# Editing a helical minibinder against L-dopachrome isomerase

The starting design was an 85-residue, three-helix minibinder that laid its first helix across a largely loop-built surface of L-dopachrome isomerase. All structures and effects on binding described here were computed, not measured.

Target: MPTLTINTNLPADKLPSDFLATTSKVVADSLGKPVSYVVVHINTDQVMSFGGSEELCAVANLYSIGCLSPKENKKHSAALFEHMKNTLGVKKDRMYINFFDVPATDVGYNGKTFAG

Starting binder: MSLWQEYQERVDDLREIVQALEKIVKEGGESEFKGVIKEAFRILDEAQVVVDRLRRNPGNPKVDEEARREFERIMRQLEEVFKQF

This is the structural model for those sequences.
């Protein structure tokens, strides 16, 4: 059950109106999972810096039950950095993406966990 | 709570999750994932068979031991299927 969270100092009025939809598709396509199961959460207007600079930057966390092996993460990184650059203008050297492979016991949904 | 009651609760909970996921995939028109959903239900049906065997054989340590191994194997299969969701 993929979740992508993003924090950025991008102003809210610069966020493309279709960003949630296009980003959900990138995540789904990269992981090979249904787009209907993807959550994308972005916080704009954040007070943050990268390397001592307050110029445009971001930090993202991608959570998934599986599909986050070291080899796969190289693919996800390439796709997500290209997407962030093309849609928000975030330069590749001003963002980190953290990957969290989450066991089924640690993902709640519908009042349960995926381990039952 | 007895072993069969514990396992029944887990199967029921997971069936509700898979049913909710099925609804989302159907509403989203992502028919390519219907096979994964069907496999998840099939695995849950296998788990129910184990629960039913436990319920019919109360207080039998051999049945309990076999059911624990089988149920946990089945749950690991389901977790592998969830990696496709």
């Amino acid at each position: 059950m993929p979740t992508l969270t993003i924090n950025t100092n991008l102003p809210a009025d610069k966020l493309p109106s279709d960003f949630l939809a296009t980003t959900s598709k990138v995540v789904a396509d990269s992981l090979g999972k249904p787009v209907s199961y993807v959550v994308v959460h972005i916080n704009t207007d954040q007070v943050m810096s990268f390397g001592g600079s307050e110029e445009l930057c971001a930090v993202a966390n991608l959570y998934s039950i599986g599909c986050l092996s070291p080899k796969e993460n190289k693919k996800h990184s390439a796709a997500l950095f290209e997407h962030m650059k093309n849609t928000l203008g975030v330069k590749k050297d001003r963002m980190y993406i953290n990957f969290f492979d989450v066991p089924a016991t640690d993902v709640g949904y519908n009042g349960k966990t995926f381990a039952g | 709570m007895s072993l069969w009651q514990e396992y029944q609760e887990r199967v029921d909970d997971l069936r509700e999750i898979v049913q909710a996921l099925e609804k989302i995939v159907k509403e989203g028109g992502e028919s390519e994932f219907k096979g994964v959903i069907k496999e998840a239900f099939r695995i849950l049906d296998e788990a129910q068979v184990v629960v039913d065997r436990l319920r019919r054989n109360p207080g039998n340590p051999k049945v309990d031991e076999e059911a624990r191994r089988e149920f946990e194997r089945i749950m690991r299969q389901l977790e592998e299927v969830f990696k496709q969701f």

Along helix 1, binder Arg10 through Ala20 followed the target's C-terminal loop, from Tyr109 to Gly116, while Leu21, Ile24 and Val25 gathered around target Tyr37. Binder Glu30 and Phe33 met target Pro34 and its neighbours. The binder's C-terminal end reached target Lys33, Ile65, Ala104 and Phe114. Each variant was compared with its parent, the best design up to that point.

## 1. Glu30 to Asp, Gln84 to Arg, Phe85 to Leu

Binder Glu30 hydrogen-bonded to target Val35 and Ser36, Gln84 skimmed the surface, and Phe85 touched target Met1, Lys33 and Tyr37. The modelled interface improved greatly, and this variant became the parent.

Asp30 kept the Ser36 bonds, and Arg84 stayed peripheral. Leu85 traded a backbone bond with target Lys33 for one with Met1, and binder Phe33 reached target Gly32. Smaller side chains may have allowed closer seating, though no single edit can be credited.

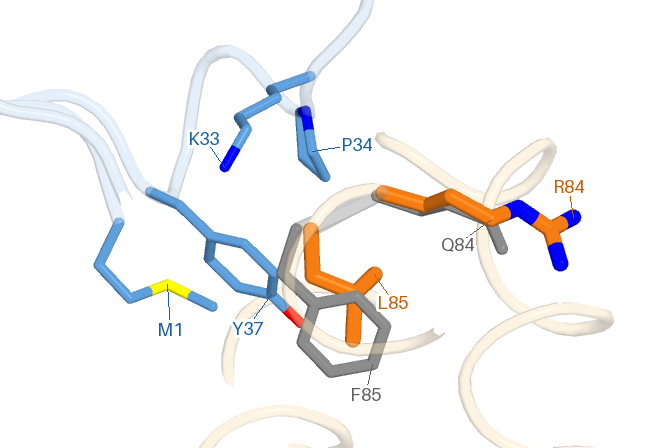
Phe85 to Leu and Gln84 to Arg, old side chains gray and new ones orange, with target Met1, Lys33, Pro34 and Tyr37 in blue. Throughout, dashed lines are the polar contacts of just the one model drawn; the text goes by what most predictions agree on, which may be fewer bonds.

## 2. Asp13 to Asn

Binder Asp13 lay against target Lys112 and Gly116, forming a salt bridge with the lysine. The edit brought a predicted gain and was kept.

Asn13 held both neighbours without the bridge, so the contacts leave the gain unexplained. Binder Glu16 already paired with that lysine, perhaps making a second carboxylate unnecessary.

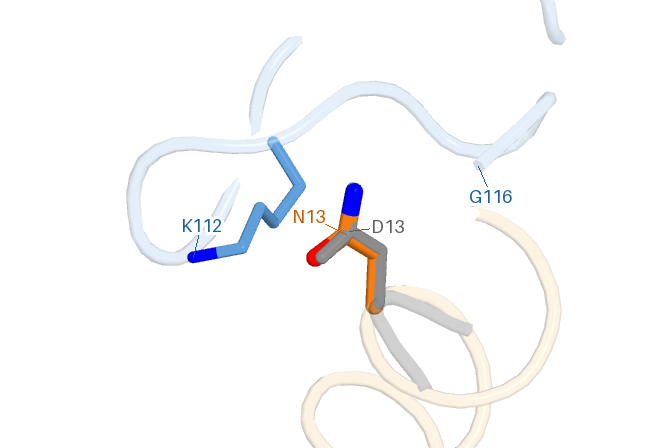
Asp13 to Asn, with target Lys112 and Gly116.

## 3. Leu21 to Tyr

Binder Leu21 sat among target Met1, Tyr37 and Tyr109. With tyrosine there, the modelled interaction got much weaker.

Tyr21 reached target Phe114 and bonded to the Met1 backbone, but binder Arg10 and Leu85 lost their hydrogen bonds to the target. The ring probably needed more room than the site offered.

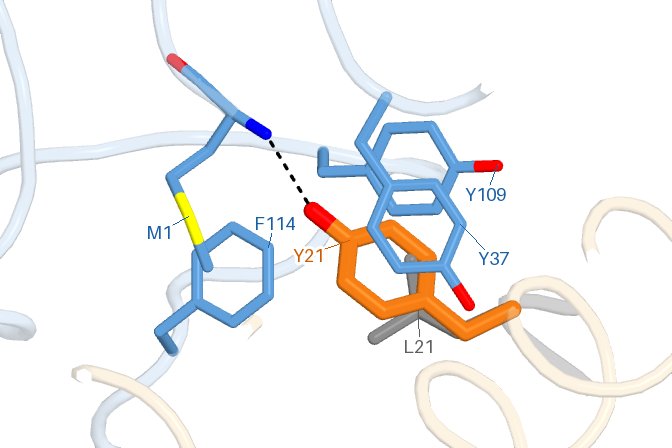
Leu21 to Tyr, among target Met1, Tyr37, Tyr109 and Phe114.

## 4. Glu16 to Tyr, Ile17 to Thr, Phe82 to Val

Binder Glu16 paired with target Lys112, Ile17 spanned target Tyr109, Lys112 and Phe114, and binder Phe82 also met Phe114. The predicted loss was large.

Tyr16 touched target Asn110 and Lys112 without a salt bridge, Thr17 kept only Phe114, and Val82 still reached that ring. Binder Arg10 lost its hold too. Thinner hydrophobic cover and the missing charge pair may both have contributed.

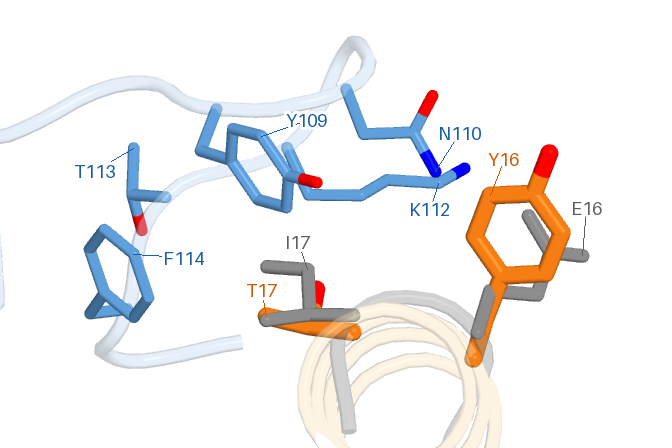
Ile17 to Thr and Glu16 to Tyr, near target Tyr109, Asn110, Lys112 and Phe114.

## 5. Lys83 to Tyr

Binder Lys83 rested on target Ile65 and Gly66, its backbone bonded to target Lys33. The edit was predicted to diminish binding.

Tyr83 kept the packing, while the Lys33 bonding shifted to the backbones of binder Phe82 and Leu85. The rigid ring may have nudged the end of helix 3 out of place.

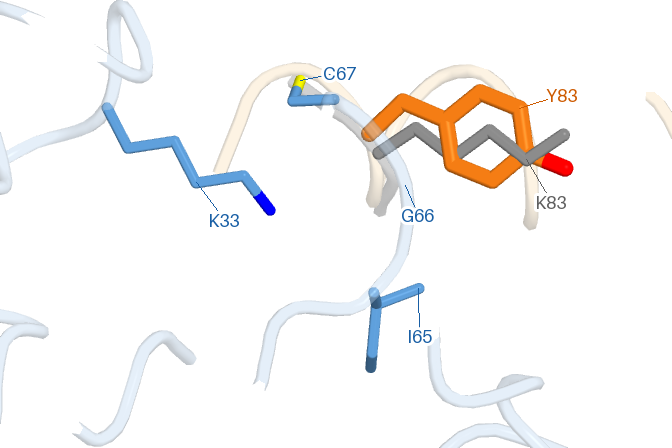
Lys83 to Tyr, with target Lys33, Ile65, Gly66 and Cys67.

## 6. Glu16 to Gln, Ala20 to Val, Leu21 to Phe

Binder Glu16 supplied the bridge to target Lys112, while Ala20 and Leu21 shared target Tyr109. The modelled interface deteriorated sharply.

Gln16 only grazed the lysine, Val20 stayed on Tyr109, and Phe21 added target Phe114. Lost charge pairing, crowding or both could account for the result.

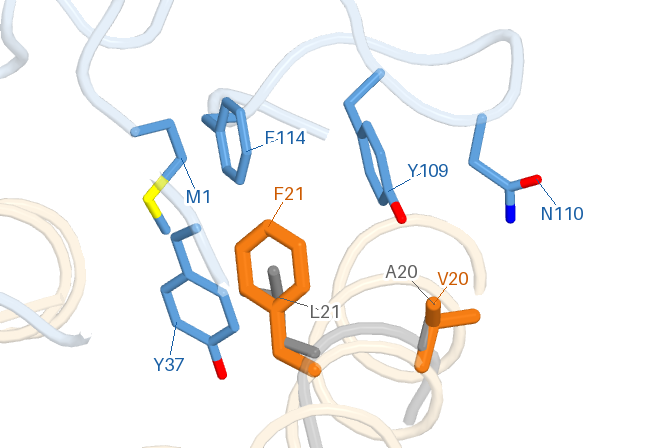
Leu21 to Phe and Ala20 to Val, with target Met1, Tyr37, Tyr109 and Phe114.

## 7. Leu14 to Gln, Phe33 to Met

Binder Leu14 covered target Phe114 through Gly116, and Phe33 covered target Gly32 through Pro34. A large predicted loss followed.

The binder could not be placed reliably, so its new contacts are unknown. A polar amide on a hydrophobic patch is a plausible cause, but the methionine may have mattered too.

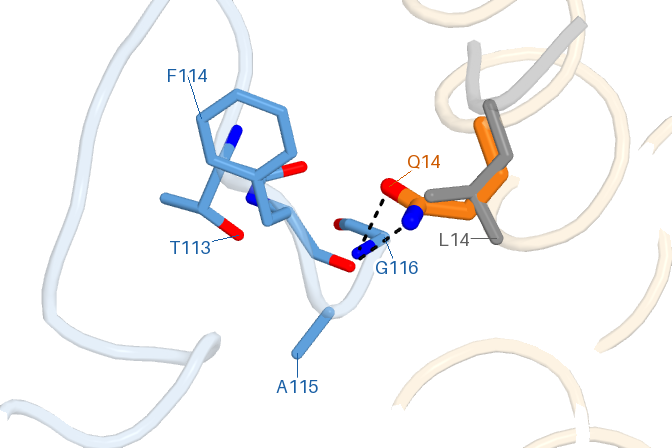
Leu14 to Gln, with target Thr113 through Gly116.

## 8. Leu21 to Phe

Binder Leu21, nestled between target Met1, Tyr37 and Tyr109, was this time changed to phenylalanine alone. The modelled interaction became far weaker.

Phe21 kept those neighbours and added target Phe114, so no lost contact explains it. With tyrosine also faring badly, the likely problem was the ring's bulk or shape rather than a hydroxyl.

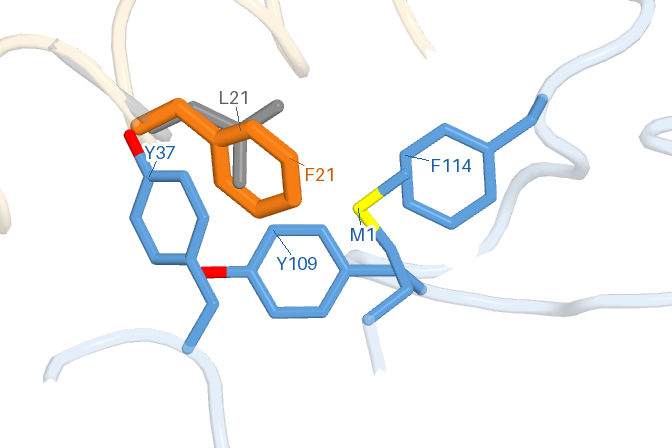
Leu21 to Phe, among target Met1, Tyr37, Tyr109 and Phe114.

## 9. Arg10 to His, Asn13 to Thr

Binder Arg10 hydrogen-bonded to the backbone of target Ala115, and Asn13 touched target Lys112 and Gly116. The pair was predicted to diminish binding severely.

Thr13 kept its neighbours, but His10 lost the bond, probably for lack of reach. Binder Ile17 and Leu21 also came off target Tyr109, suggesting a shift along the helix.

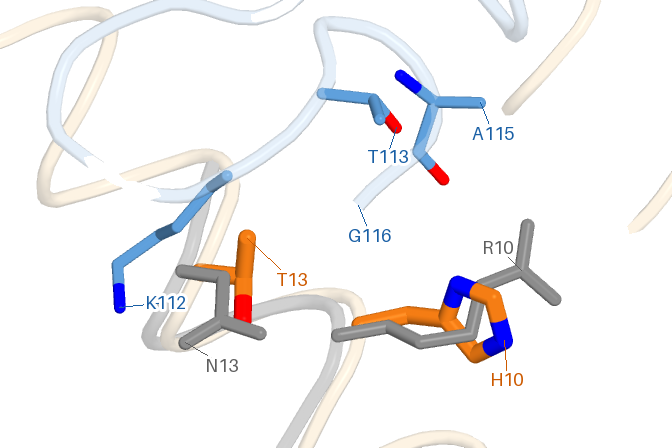
Asn13 to Thr and Arg10 to His, with target Lys112, Thr113, Ala115 and Gly116.

## 10. Leu21 to Phe, Phe33 to Leu

Binder Leu21 occupied the site beside target Tyr37, and Phe33 lay over target Gly32 through Pro34. The predicted loss was steep.

No dependable bound arrangement emerged. Phe21 had been very costly alone, so the contribution of Leu33 remains uncertain.

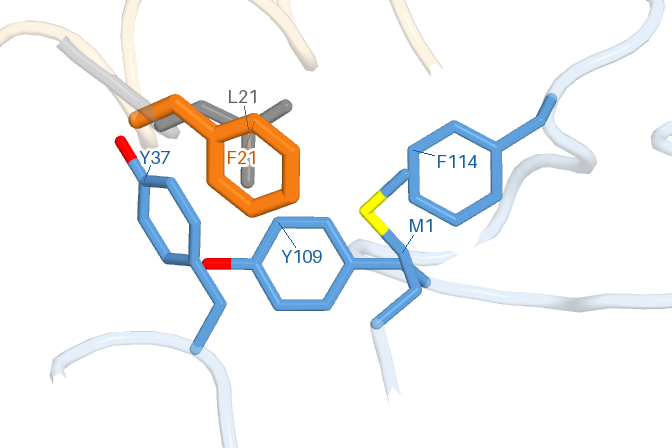
Leu21 to Phe, with target Met1, Tyr37, Tyr109 and Phe114.

## 11. Val25 to Ala, Ile74 to Val

Binder Val25 touched target Tyr37, whereas Ile74, in helix 3, made no consistent target contact. The modelled interaction got stronger, and both edits passed into the parent.

Ala25 still met Tyr37, and Val74 stayed off the interface. The contacts do not explain the gain, though trimming either side chain might have let the helices settle better.

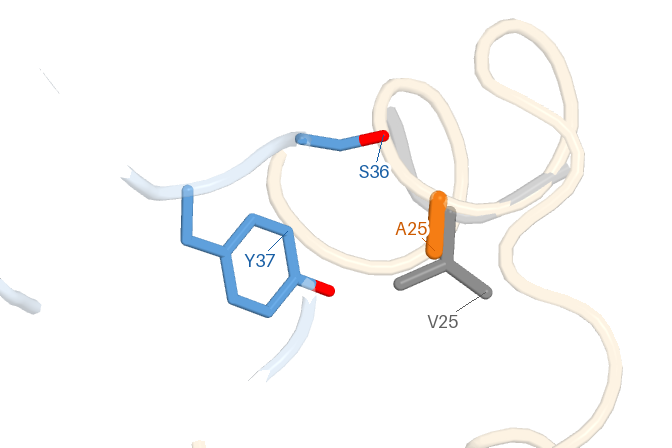
Val25 to Ala, beside target Ser36 and Tyr37.

## 12. Asp30 to Met, Phe33 to Met

Binder Asp30 hydrogen-bonded to the backbone and side chain of target Ser36, and Phe33 covered the preceding target loop. The modelled interface deteriorated.

Met30 touched target Pro34, Ser36 and Tyr37 without those bonds, Met33 kept only Pro34, and binder Ala25 left Tyr37. Flexible nonpolar chains apparently could not replace the carboxylate and ring together.

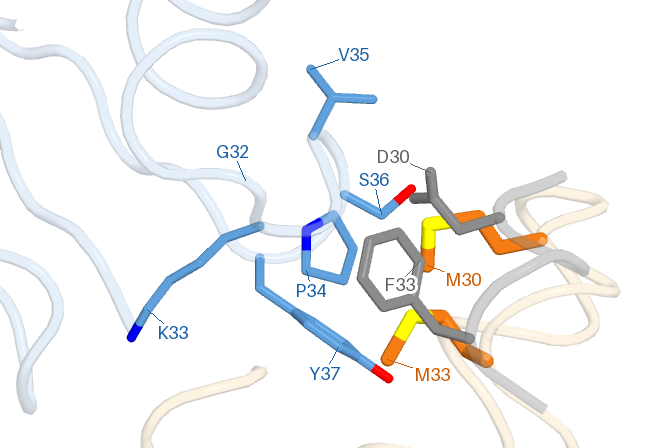
Asp30 to Met and Phe33 to Met, along target Gly32 through Tyr37.

## 13. Glu16 to Phe, Leu21 to Ala, Phe82 to Trp

Binder Glu16 held target Lys112, Leu21 joined target Met1, Tyr37 and Tyr109, and Phe82 met target Phe114. The modelled interaction weakened greatly.

Phe16 touched only target Asn110, and Ala21 only Tyr37. Trp82 gained contacts, including target Met1 and Ile65, but binder Glu79 and Lys83 each gave up part of their hold. An underfilled site, the lost bridge and tryptophan's bulk are all plausible causes.

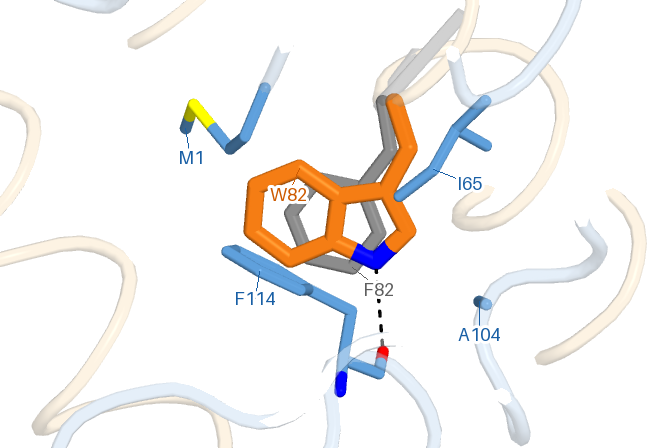
Phe82 to Trp, with target Met1, Ile65, Ala104 and Phe114.

## 14. Arg84 to Tyr

Binder Arg84 only brushed target Gly32 through Pro34. Replacing it gave a predicted loss.

Tyr84 was equally peripheral, but binder Lys83 lost its bond to target Lys33 and its contact with Ile65. The effect was probably indirect, passing through that neighbour.

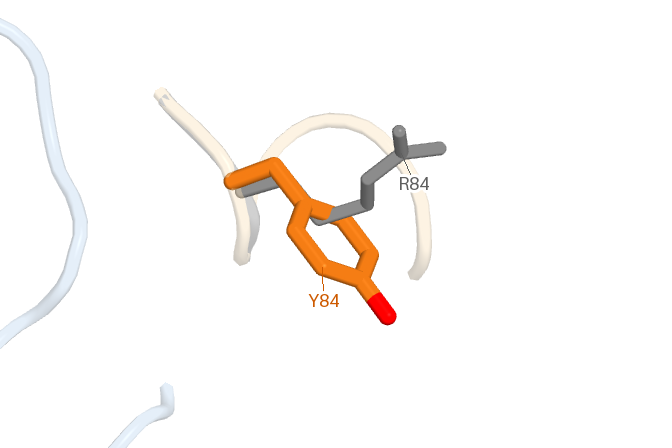
Arg84 to Tyr, with no target residue near enough to draw.

## 15. Ile24 to Leu, Ile37 to Tyr, Lys83 to Val

Binder Ile24 lay against target Ser36 and Tyr37, binder Ile37 scarcely reached that tyrosine, and Lys83 leaned on target Ile65 and Gly66. The modelled interface deteriorated markedly.

Leu24 kept its partners, and the binder's new Tyr37 hydrogen-bonded to the target's Tyr37. However, Val83 lost target Ile65 and binder Phe33 lost target Gly32, which may have outweighed the new bond.

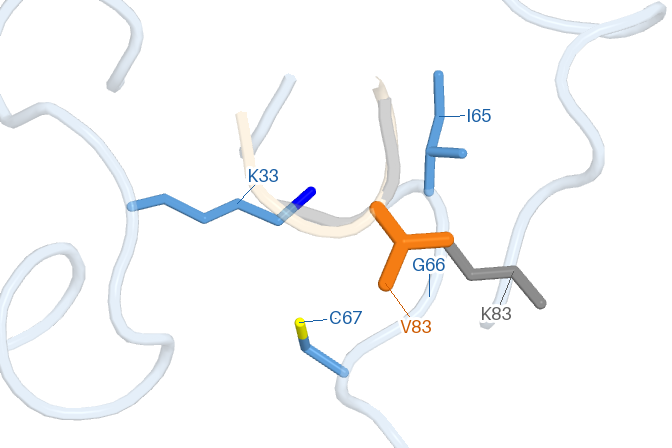
Lys83 to Val, with target Lys33, Ile65, Gly66 and Cys67.

## 16. Glu22 to Phe

Binder Glu22 made only glancing contact with target Tyr37. Predicted binding was essentially unchanged, and the parent was retained.

Phe22 was just as marginal, suggesting that this position faces mostly away from the target.

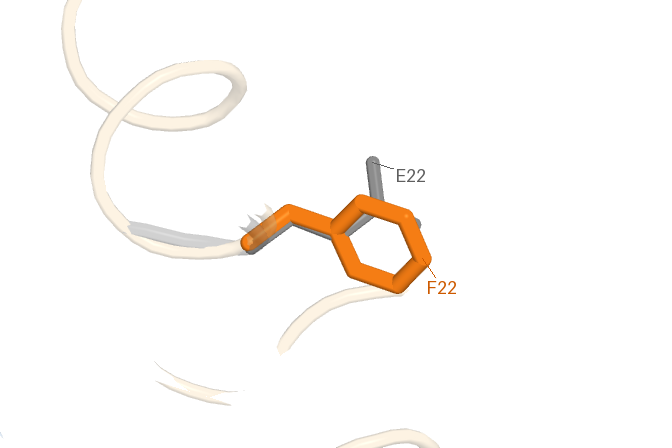
Glu22 to Phe, with no target residue close enough to show.

## The best design

Variant 11 was the best overall, with a large predicted gain over the start. It carried Asp13 to Asn, Val25 to Ala, Glu30 to Asp, Ile74 to Val, Gln84 to Arg and Phe85 to Leu.

Final binder: MSLWQEYQERVDNLREIVQALEKIAKEGGDSEFKGVIKEAFRILDEAQVVVDRLRRNPGNPKVDEEARREFERVMRQLEEVFKRL

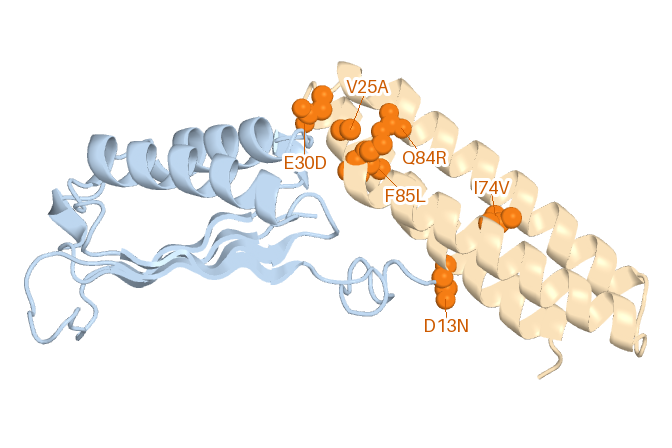
The final complex, target pale blue and binder pale orange, with side chains that differ from the start as orange spheres.

## What this target wants from a binder

The predictions favor medium-sized aliphatic side chains against target Met1, Tyr37, Tyr109 and Phe114. Binder Leu21 is the clearest case, since phenylalanine and tyrosine were each very costly there. Binder Leu14, Ile17, Ile24 and Phe82 extend this hydrophobic face, and Phe33 covers target Pro34, although these were changed only in combination.

Around that face, the favored designs kept specific polar partners: a long Arg10 for the target's Ala115 backbone, an acidic Glu16 for target Lys112, and Asp30 for target Ser36. At the binder's edges, the predictions preferred neutral Asn13 to aspartate, and Lys83 and Arg84 to tyrosine. The smaller Ala25 and Leu85 each accompanied gains.

The predictions argue against aromatic bulk at binder position 21 and, less directly, against thinning the hydrophobic face or removing its polar anchors. Added contacts alone were a poor guide, because larger side chains repeatedly touched more of the target while the modelled interaction got weaker.